# Shaping a nanobody against ClpS

The target is the ATP-dependent Clp protease adapter protein ClpS from Helicobacter sp. 11S02629-2: MTTNQSEKDEGLLTKNEAQNLKPSLYAVIIFNDNYTTMEFVVNMLMMIFDKDKTEANFIMMHIHTKGEGIGGIYPYDIAEYKLQAARDLAREAKEPLVLEIREVS

The starting binder is a nanobody of 119 residues: EVQLVESGGGVVQPGGSLRLSCAASGSTSGIESMAWYRQAPGKQRELVALIMINGETMSADSVKGRFTISRVNAKDTVYLQMNSLRPEDTALYYCYMRRLDGYPVGKYWGQGTLVTVSS

Predicted structure:
Amino acid sequence: MTTNQSEKDEGLLTKNEAQNLKPSLYAVIIFNDNYTTMEFVVNMLMMIFDKDKTEANFIMMHIHTKGEGIGGIYPYDIAEYKLQAARDLAREAKEPLVLEIREVS
Amino acid sequence: EVQLVESGGGVVQPGGSLRLSCAASGSTSGIESMAWYRQAPGKQRELVALIMINGETMSADSVKGRFTISRVNAKDTVYLQMNSLRPEDTALYYCYMRRLDGYPVGKYWGQGTLVTVSS
């Protein structure tokens, strides 16, 4: 009884340890719209997603031309925090910006 | 602890092609994105093309349709295929890497490779 349980527990622990070495990552997606200003998007990318001005302008233009873009890629808890911070910033500025999280494989 | 080494620069006539390579070595886990920047004489450094870890690519309007960024998945190597080169593409081209959050050093630059387009 205990011997079989110990072998299964160690095997399960090894599998859990392997899974813990590669945590899932999440992209924070920013959607284009016709109302949110380009200046707001650049400032949000700099303040919340740690982009410098060159990167922020580049990503902003990509969102504008492609309809969406990635603000950054993070573990779940950090992505969720940054998502909420970006939504709060948009609400405070009265911008209708839409954001979501997508898992990155 | 990450080194970025560019290669492939040189002198080429207008209308020609070059392929730049950037090999990342050292502790290269946790890449968020890699990119090519360039700086021409008398101009500010500009971002030319970027590739995210999920494979999404972006490029500046000035090079769209002519330059393609790509990445070799088995190696941390990024390429910039530059076609239909023009004299205004003459610049020092830098490789850049951004890591995922949580690393003490999250941004790395190469030393640059010179591209000269002249007749």

The site combines a helical face (Glu55, Phe58, Ile59, His62), a strand (Ile70 to Tyr74) and a charged loop (Asp50, Lys51, Asp52). Every structure and binding outcome here is computed, not measured.

Residues are numbered sequentially along each chain, without an antibody numbering scheme. Substitutions are always in the binder, and each variant is built on and compared with the reference, the best design so far.

## The helical face and the neighbouring strand

In the binder's CDR3, Tyr96 packs and hydrogen-bonds with target Glu55, while Lys107 grazes target Asp50. With Tyr96→Leu and Lys107→Pro, would you predict a stronger or weaker binder?

Result: Weaker, by prediction. Neither new residue keeps a steady contact, and binder Arg98 loses its salt bridge to target Asp50. Lost polar contacts may explain this, though the substitutions cannot be judged separately.

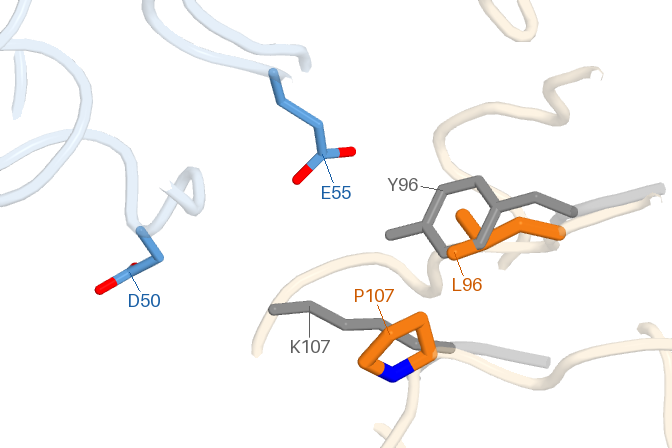
Tyr96→Leu and Lys107→Pro near target Asp50 and Glu55, with old side chains gray, new ones orange and target residues blue. Only one of the repeated predictions is pictured each time, with dashes for its possible hydrogen bonds; the text goes by what most predictions agree on, which may be fewer bonds.

Binder Ser59, in CDR2, only brushes target Phe58, and Tyr103, in CDR3, has no steady partner. What do Ser59→Leu and Tyr103→His do to binding?

Result: Predicted binding becomes stronger, and both carry into the reference. Leu59 still only brushes the target and His103 makes no steady contact, so the contacts leave the gain unexplained.

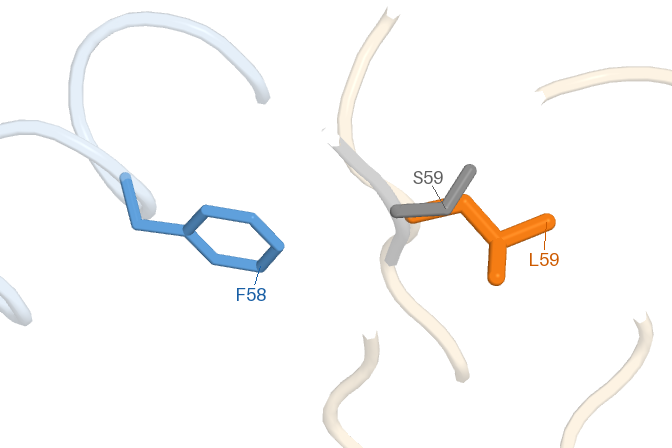
Ser59→Leu beside target Phe58.

Met52, in the binder's CDR2, rests against Ile70 and Ile73 of the target strand. Would Met52→Tyr be expected to raise or lower binding?

Result: Raise it, in the model, so Tyr52 is kept. It preserves the packing and adds a hydrogen bond to the backbone of target Ile70, although binder Glu56 and Tyr96 lose contacts with the helical face. A ring with a hydroxyl probably suits a strand that offers both greasy side chains and exposed backbone.

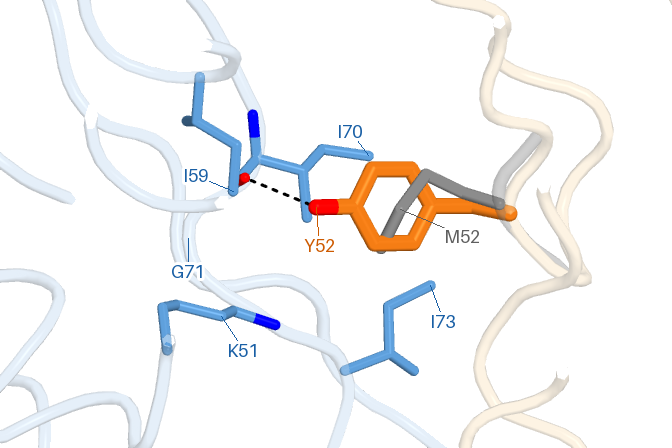
Met52→Tyr among target Lys51, Ile59, Ile70, Gly71 and Ile73.

Binder Met58, also in CDR2, lies against target Phe58, Ile59 and His62. Does Met58→Phe give a stronger or weaker binder?

Result: A weaker one is predicted. The ring touches the same residues, and binder Tyr96 even regains target Glu55. The contacts do not explain the loss, though a rigid ring may fit this face less comfortably.

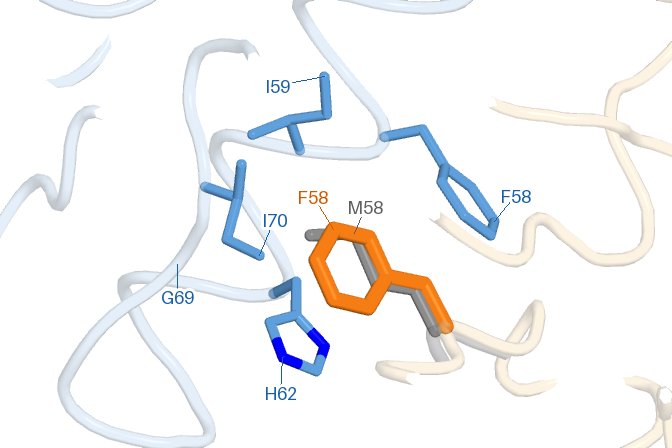
Met58→Phe with target Phe58, Ile59, His62, Gly69 and Ile70.

Binder Tyr52 covers target Ile70 and Ile73 and bonds to the strand's backbone. What consequence does Tyr52→Glu have?

Result: Computed binding becomes much weaker. Glutamate touches target Ile70 but gives up Ile73 and the hydrogen bond, and binder Glu32 loses its own bond to the strand. A carboxylate is probably a poor cover for isoleucines, and it cannot donate a hydrogen bond to a backbone carbonyl.

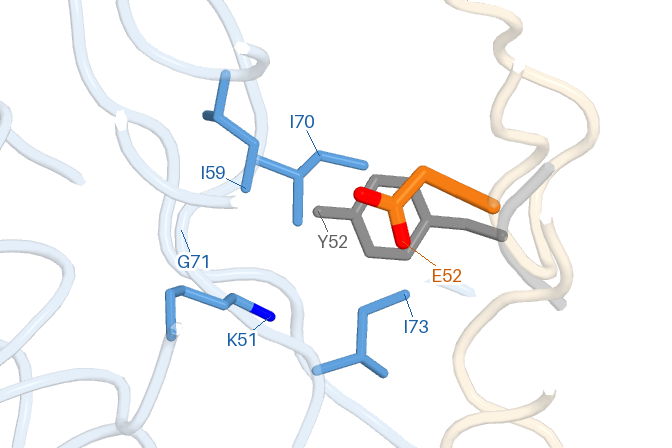
Tyr52→Glu among target Lys51, Ile59, Ile70, Gly71 and Ile73.

Binder Met58 still lies across target Phe58, Ile59 and His62. Should Met58→Gln raise or lower binding?

Result: Raise it, according to the prediction, and Gln58 joins the reference. It packs against target Phe58 and His62 and hydrogen-bonds to the Phe58 backbone, while binder Leu50 gains contact with that same phenylalanine. The new bond may help, as may the closer packing nearby.

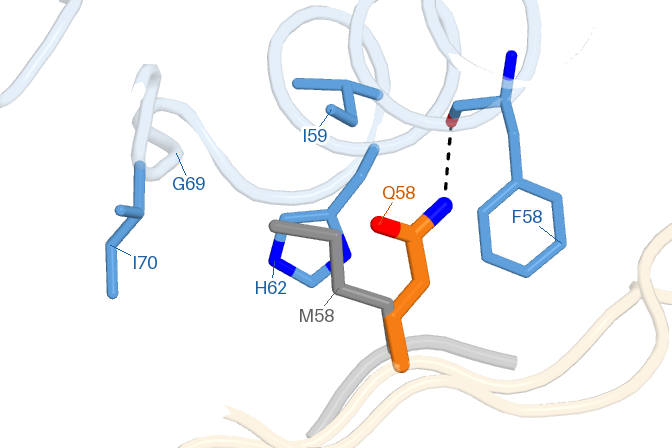
Met58→Gln with target Phe58, Ile59, His62, Gly69 and Ile70.

## Around target Lys51 and Ile73

Glu32, in the binder's CDR1, forms a salt bridge with target Lys51, packs on Ile73 and bonds to its backbone. Binder Asn54, in CDR2, touches target Ile73 and Val104. Would Glu32→Val with Asn54→Leu make a stronger or weaker binder?

Result: Much weaker, by prediction, with no reliable binding arrangement found. Valine can supply neither the charge nor the side-chain hydrogen bonding of glutamate, a plausible cause, but Leu54 may contribute too.

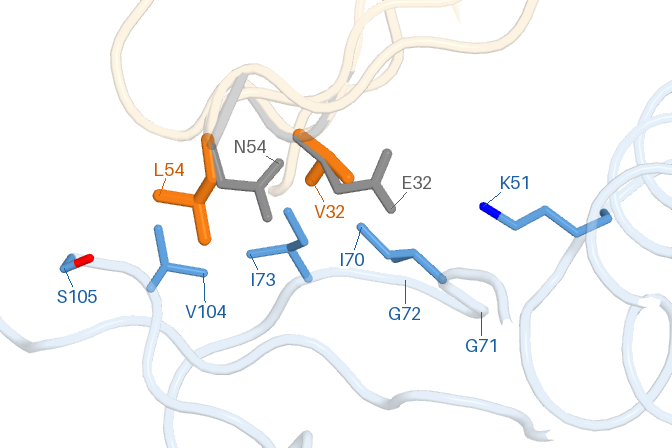
Glu32→Val and Asn54→Leu laid onto the reference pose, near target Lys51, Ile70 to Ile73, Val104 and Ser105.

Binder Tyr52 holds the strand at target Ile70 and Ile73. Arg98, in CDR3, forms salt bridges with target Asp50 and Glu55 and bonds to the Asp50 backbone, while lying against the like-charged Lys51. What follows from Tyr52→Asp with Arg98→Phe?

Result: Predicted binding becomes much weaker, and the model cannot place the binder with confidence. An acid at position 52 has already fared badly alone, so Phe98 need not be the main cause.

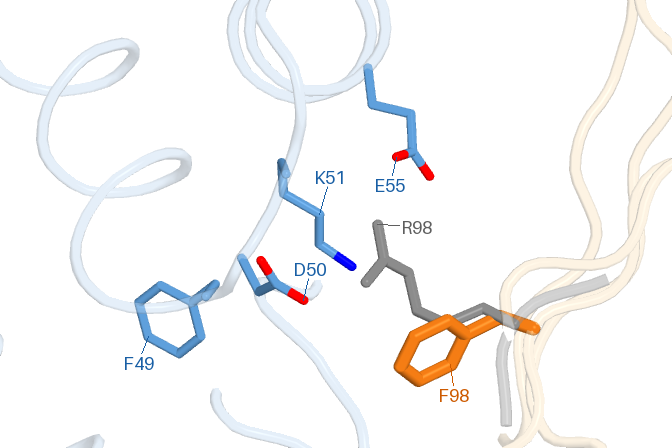
Arg98→Phe laid onto the reference pose, near target Phe49, Asp50, Lys51 and Glu55.

Binder Arg98 pairs with target Asp50 and Glu55. Would Arg98→Lys, which keeps the charge, be expected to raise or lower binding?

Result: Lower it, most likely. Lysine retains the backbone hydrogen bond but forms no salt bridge, and binder Asp101 comes close to target Asp50. The likely problem is a positive charge left beside target Lys51 without compensating partners.

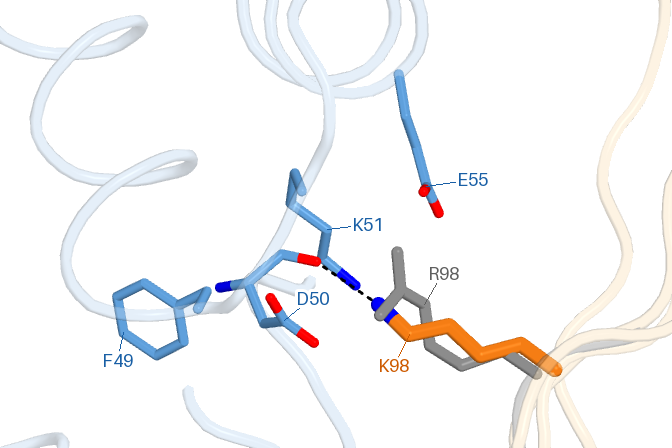
Arg98→Lys with target Phe49, Asp50, Lys51 and Glu55.

Binder Tyr52 and Gln58 combine packing with hydrogen bonds to the target backbone, at Ile70 and Phe58 respectively. Do Tyr52→Val and Gln58→Leu make a stronger or weaker binder?

Result: A much weaker one is predicted. Leu58 packs along the helical face and Val52 reaches only target Ile73, with neither able to keep its hydrogen bond. Binder Glu32 and Ile53 also lose Ile73. A loosened grip on the strand may be responsible, though neither substitution is isolated.

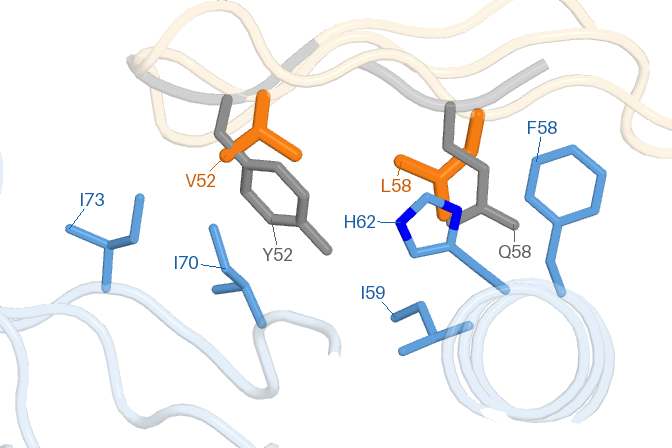
Tyr52→Val and Gln58→Leu with target Phe58, Ile59, His62, Ile70 and Ile73.

## The helical face and the charged loop

Binder Leu59 makes only glancing contact with target Phe58. What does Leu59→Phe do to binding?

Result: Predicted binding is about unchanged, and Leu59 stays. The ring makes the same glancing contact, so the extra bulk apparently finds nothing more to cover.

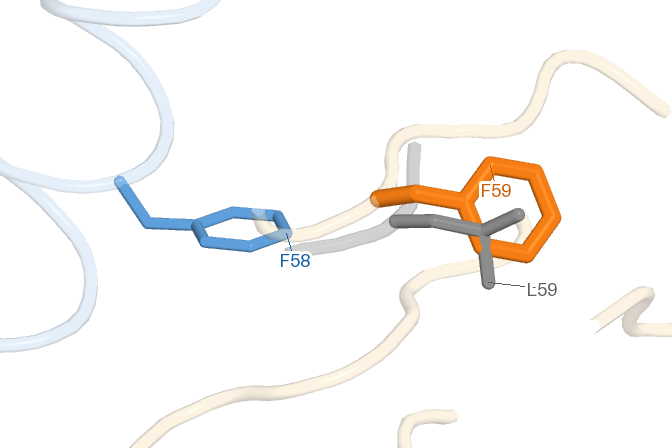
Leu59→Phe beside target Phe58.

Binder Glu32 links target Lys51 and Ile73, and Arg98 links target Asp50 and Glu55. Would you expect Glu32→Ile with Arg98→His to raise or lower binding?

Result: Lower it greatly, in the model. Ile32 keeps only the packing on target Ile73, and His98 just grazes Lys51. Binder Leu100 loses its packing and Lys107 a salt bridge. Stripping away so much polar contact is a likely cause, but the share of each substitution is unknown.

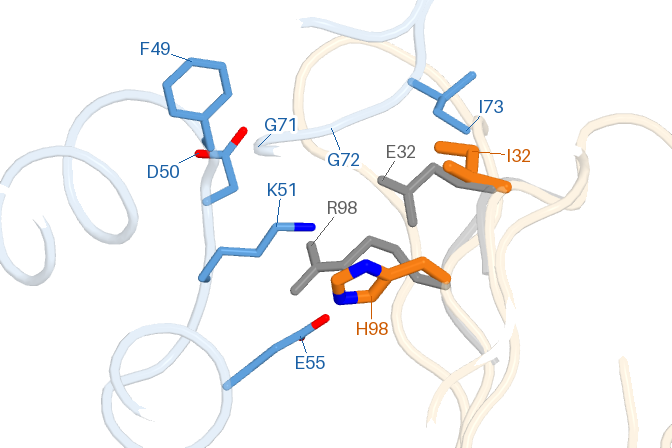
Glu32→Ile and Arg98→His with target Phe49 to Lys51, Glu55 and Gly71 to Ile73.

Binder Gln58 touches target Phe58 and His62 and bonds to the backbone, while Arg98 has its salt bridges beside target Lys51. With Gln58→Ala and Arg98→Leu, would you call the binder stronger or weaker?

Result: Stronger, by prediction, and both enter the reference. Ala58 still packs on target Phe58 and His62, while Leu98 only skims the charged residues. Binder Glu32, Tyr37 and Leu50 gain packing on target Gly72, Thr54 and Ile59, respectively, although Leu100 and Lys107 lose contacts.

Smaller side chains may let the surfaces settle together, and the repulsion from target Lys51 is gone. Neither substitution earns the credit alone, but together they show that the polar contacts of Gln58 and Arg98 are dispensable in the model.

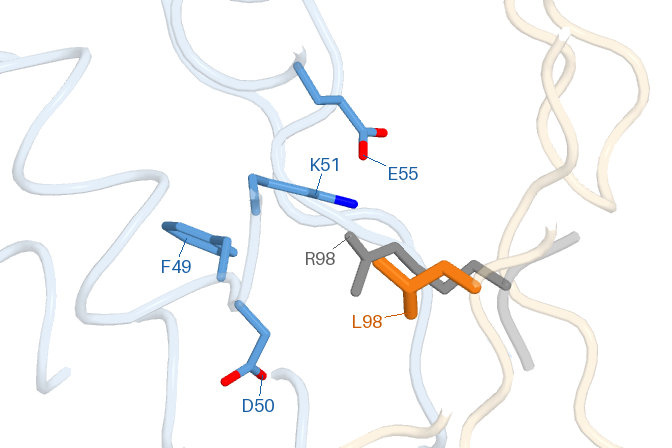
Arg98→Leu with target Phe49, Asp50, Lys51 and Glu55.

Binder Asn54 sits against target Ile73 and Val104, and Leu98 skims Asp50, Lys51 and Glu55. What consequence do Asn54→Phe and Leu98→Asn have?

Result: Modelled binding becomes much weaker. Phe54 trades target Ile73 for Ser105, and Asn98 only grazes Lys51. Binder Glu32, Leu50 and Ile53 all lose packing. The ring may push CDR2 away from the strand, though Asn98 could share the blame.

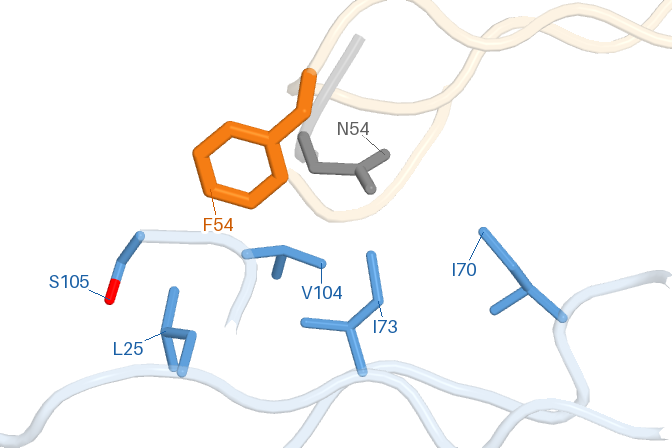
Asn54→Phe with target Leu25, Ile70, Ile73, Val104 and Ser105.

Binder Leu59 still sits at the edge of target Phe58. Should Leu59→Ala raise or lower binding?

Result: Lower it greatly, according to the prediction. Alanine grazes the same residue, but the pose shifts and binder Leu50 leaves target Ile59. Since leucine and phenylalanine perform alike here, a large hydrophobic side chain may support the binder's own shape, something its slight target contact would not reveal.

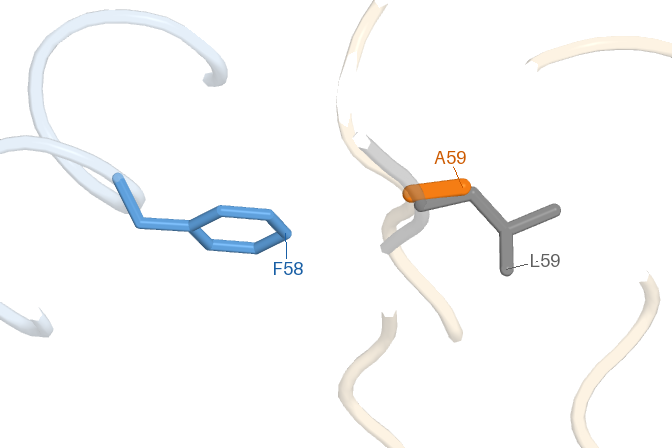
Leu59→Ala beside target Phe58.

Binder Ala58 nestles against target Phe58 and His62. Would Ala58→Glu give a stronger or weaker binder?

Result: A much weaker one is predicted. The binder adopts a different pose in which Glu58 has no steady contact. Similarly sized glutamine was accommodated earlier, so the likely trouble is the cost of burying a charge against this face.

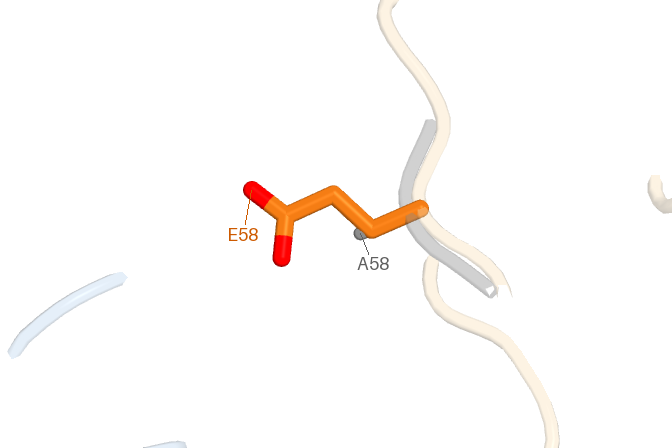
Ala58→Glu, with the reference binder laid onto the variant's pose and no target residue near enough to draw.

Ser33, in the binder's CDR1, lightly touches target Glu55, as does Leu98, which also skims Asp50 and Lys51. What do Ser33→Asp and Leu98→Phe do to binding?

Result: Predicted binding becomes much weaker, and no dependable pose emerges. Asp33 might repel target Glu55, or Phe98 might crowd the loop; this variant cannot distinguish them.

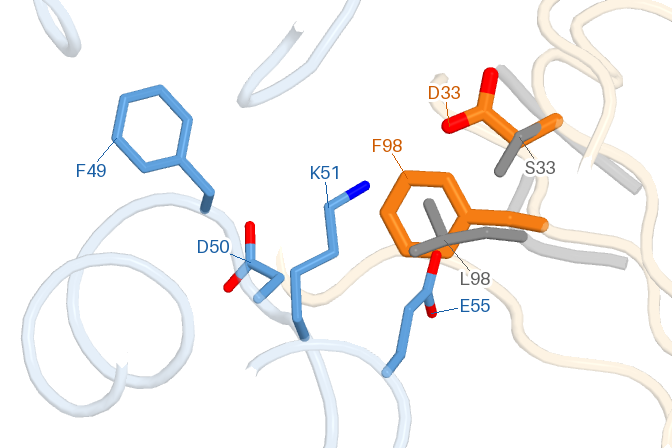
Ser33→Asp and Leu98→Phe laid onto the reference pose, near target Phe49, Asp50, Lys51 and Glu55.

Binder Ser33 borders target Glu55, and Ala58 packs on target Phe58 and His62. Would Ser33→Glu with Ala58→Pro be expected to raise or lower binding?

Result: Lower it greatly, in the model. Glu33 gains a salt bridge to target Lys51 but sits near the like-charged Glu55. Pro58 keeps alanine's contacts, while binder Leu50 and Val105 lose packing. Charge repulsion, backbone strain from proline, or both could be responsible.

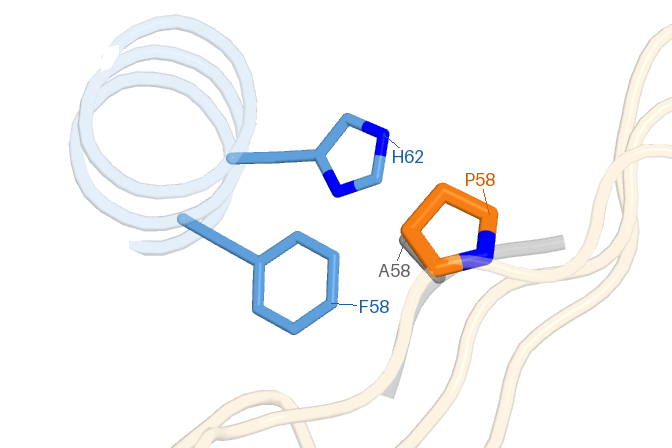
Ala58→Pro with target Phe58 and His62.

Binder Leu98 lies loosely among target Asp50, Lys51 and Glu55. Does Leu98→Glu make a stronger or weaker binder?

Result: Neither; predicted binding is comparable, and Leu98 stays. Glu98 forms a salt bridge with target Lys51, but binder Glu32 loses its bridge to that lysine, and the new acid sits near target Glu55. The gain and the costs appear to cancel.

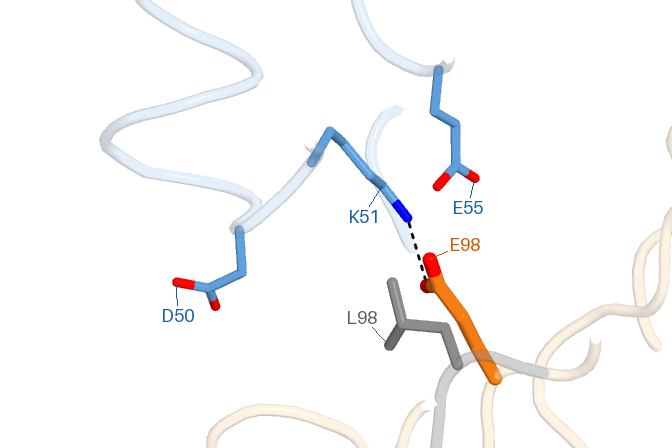
Leu98→Glu with target Asp50, Lys51 and Glu55.

## What ClpS wants from a binder

The best design overall carries Met52→Tyr, Met58→Ala, Ser59→Leu, Arg98→Leu and Tyr103→His. It has a confidently modelled interface and is predicted to bind far better than the start.

Its sequence is: EVQLVESGGGVVQPGGSLRLSCAASGSTSGIESMAWYRQAPGKQRELVALIYINGETALADSVKGRFTISRVNAKDTVYLQMNSLRPEDTALYYCYMLRLDGHPVGKYWGQGTLVTVSS

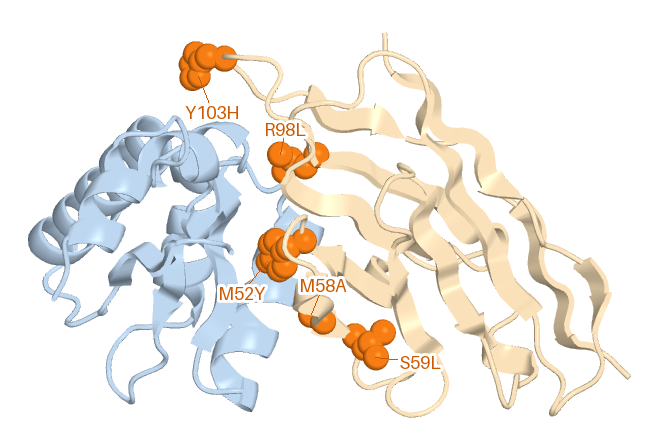
The final complex, with the target pale blue, the binder pale orange and side chains that differ from the start as orange spheres.

Along the target strand, the predictions favor packing combined with backbone hydrogen bonds. Binder Tyr52 provides both at target Ile70, and Glu32 does so at Ile73 while pairing with Lys51. Binder Ile53 and Asn54 complete the cover of Ile73. Every variant replacing Glu32 or Asn54 fares much worse, though always with a second substitution present.

On the helical face, they favor a small or flexible uncharged residue at binder position 58, alanine or glutamine, with Tyr37, Leu47 and Leu50 packing nearby. Binder position 59 needs hydrophobic bulk despite making little contact.

At the charged loop, salt bridges from binder position 98 appear optional: leucine and glutamate serve about equally, while lysine falls short of arginine. In the best design, binder Lys107 engages this loop through target Asp52 and the Asp50 backbone.

The predictions argue against acids at binder positions 52 and 58, phenylalanine at 58 and alanine at 59. On evidence from paired substitutions only, they also discourage an acid at binder position 33, next to target Glu55.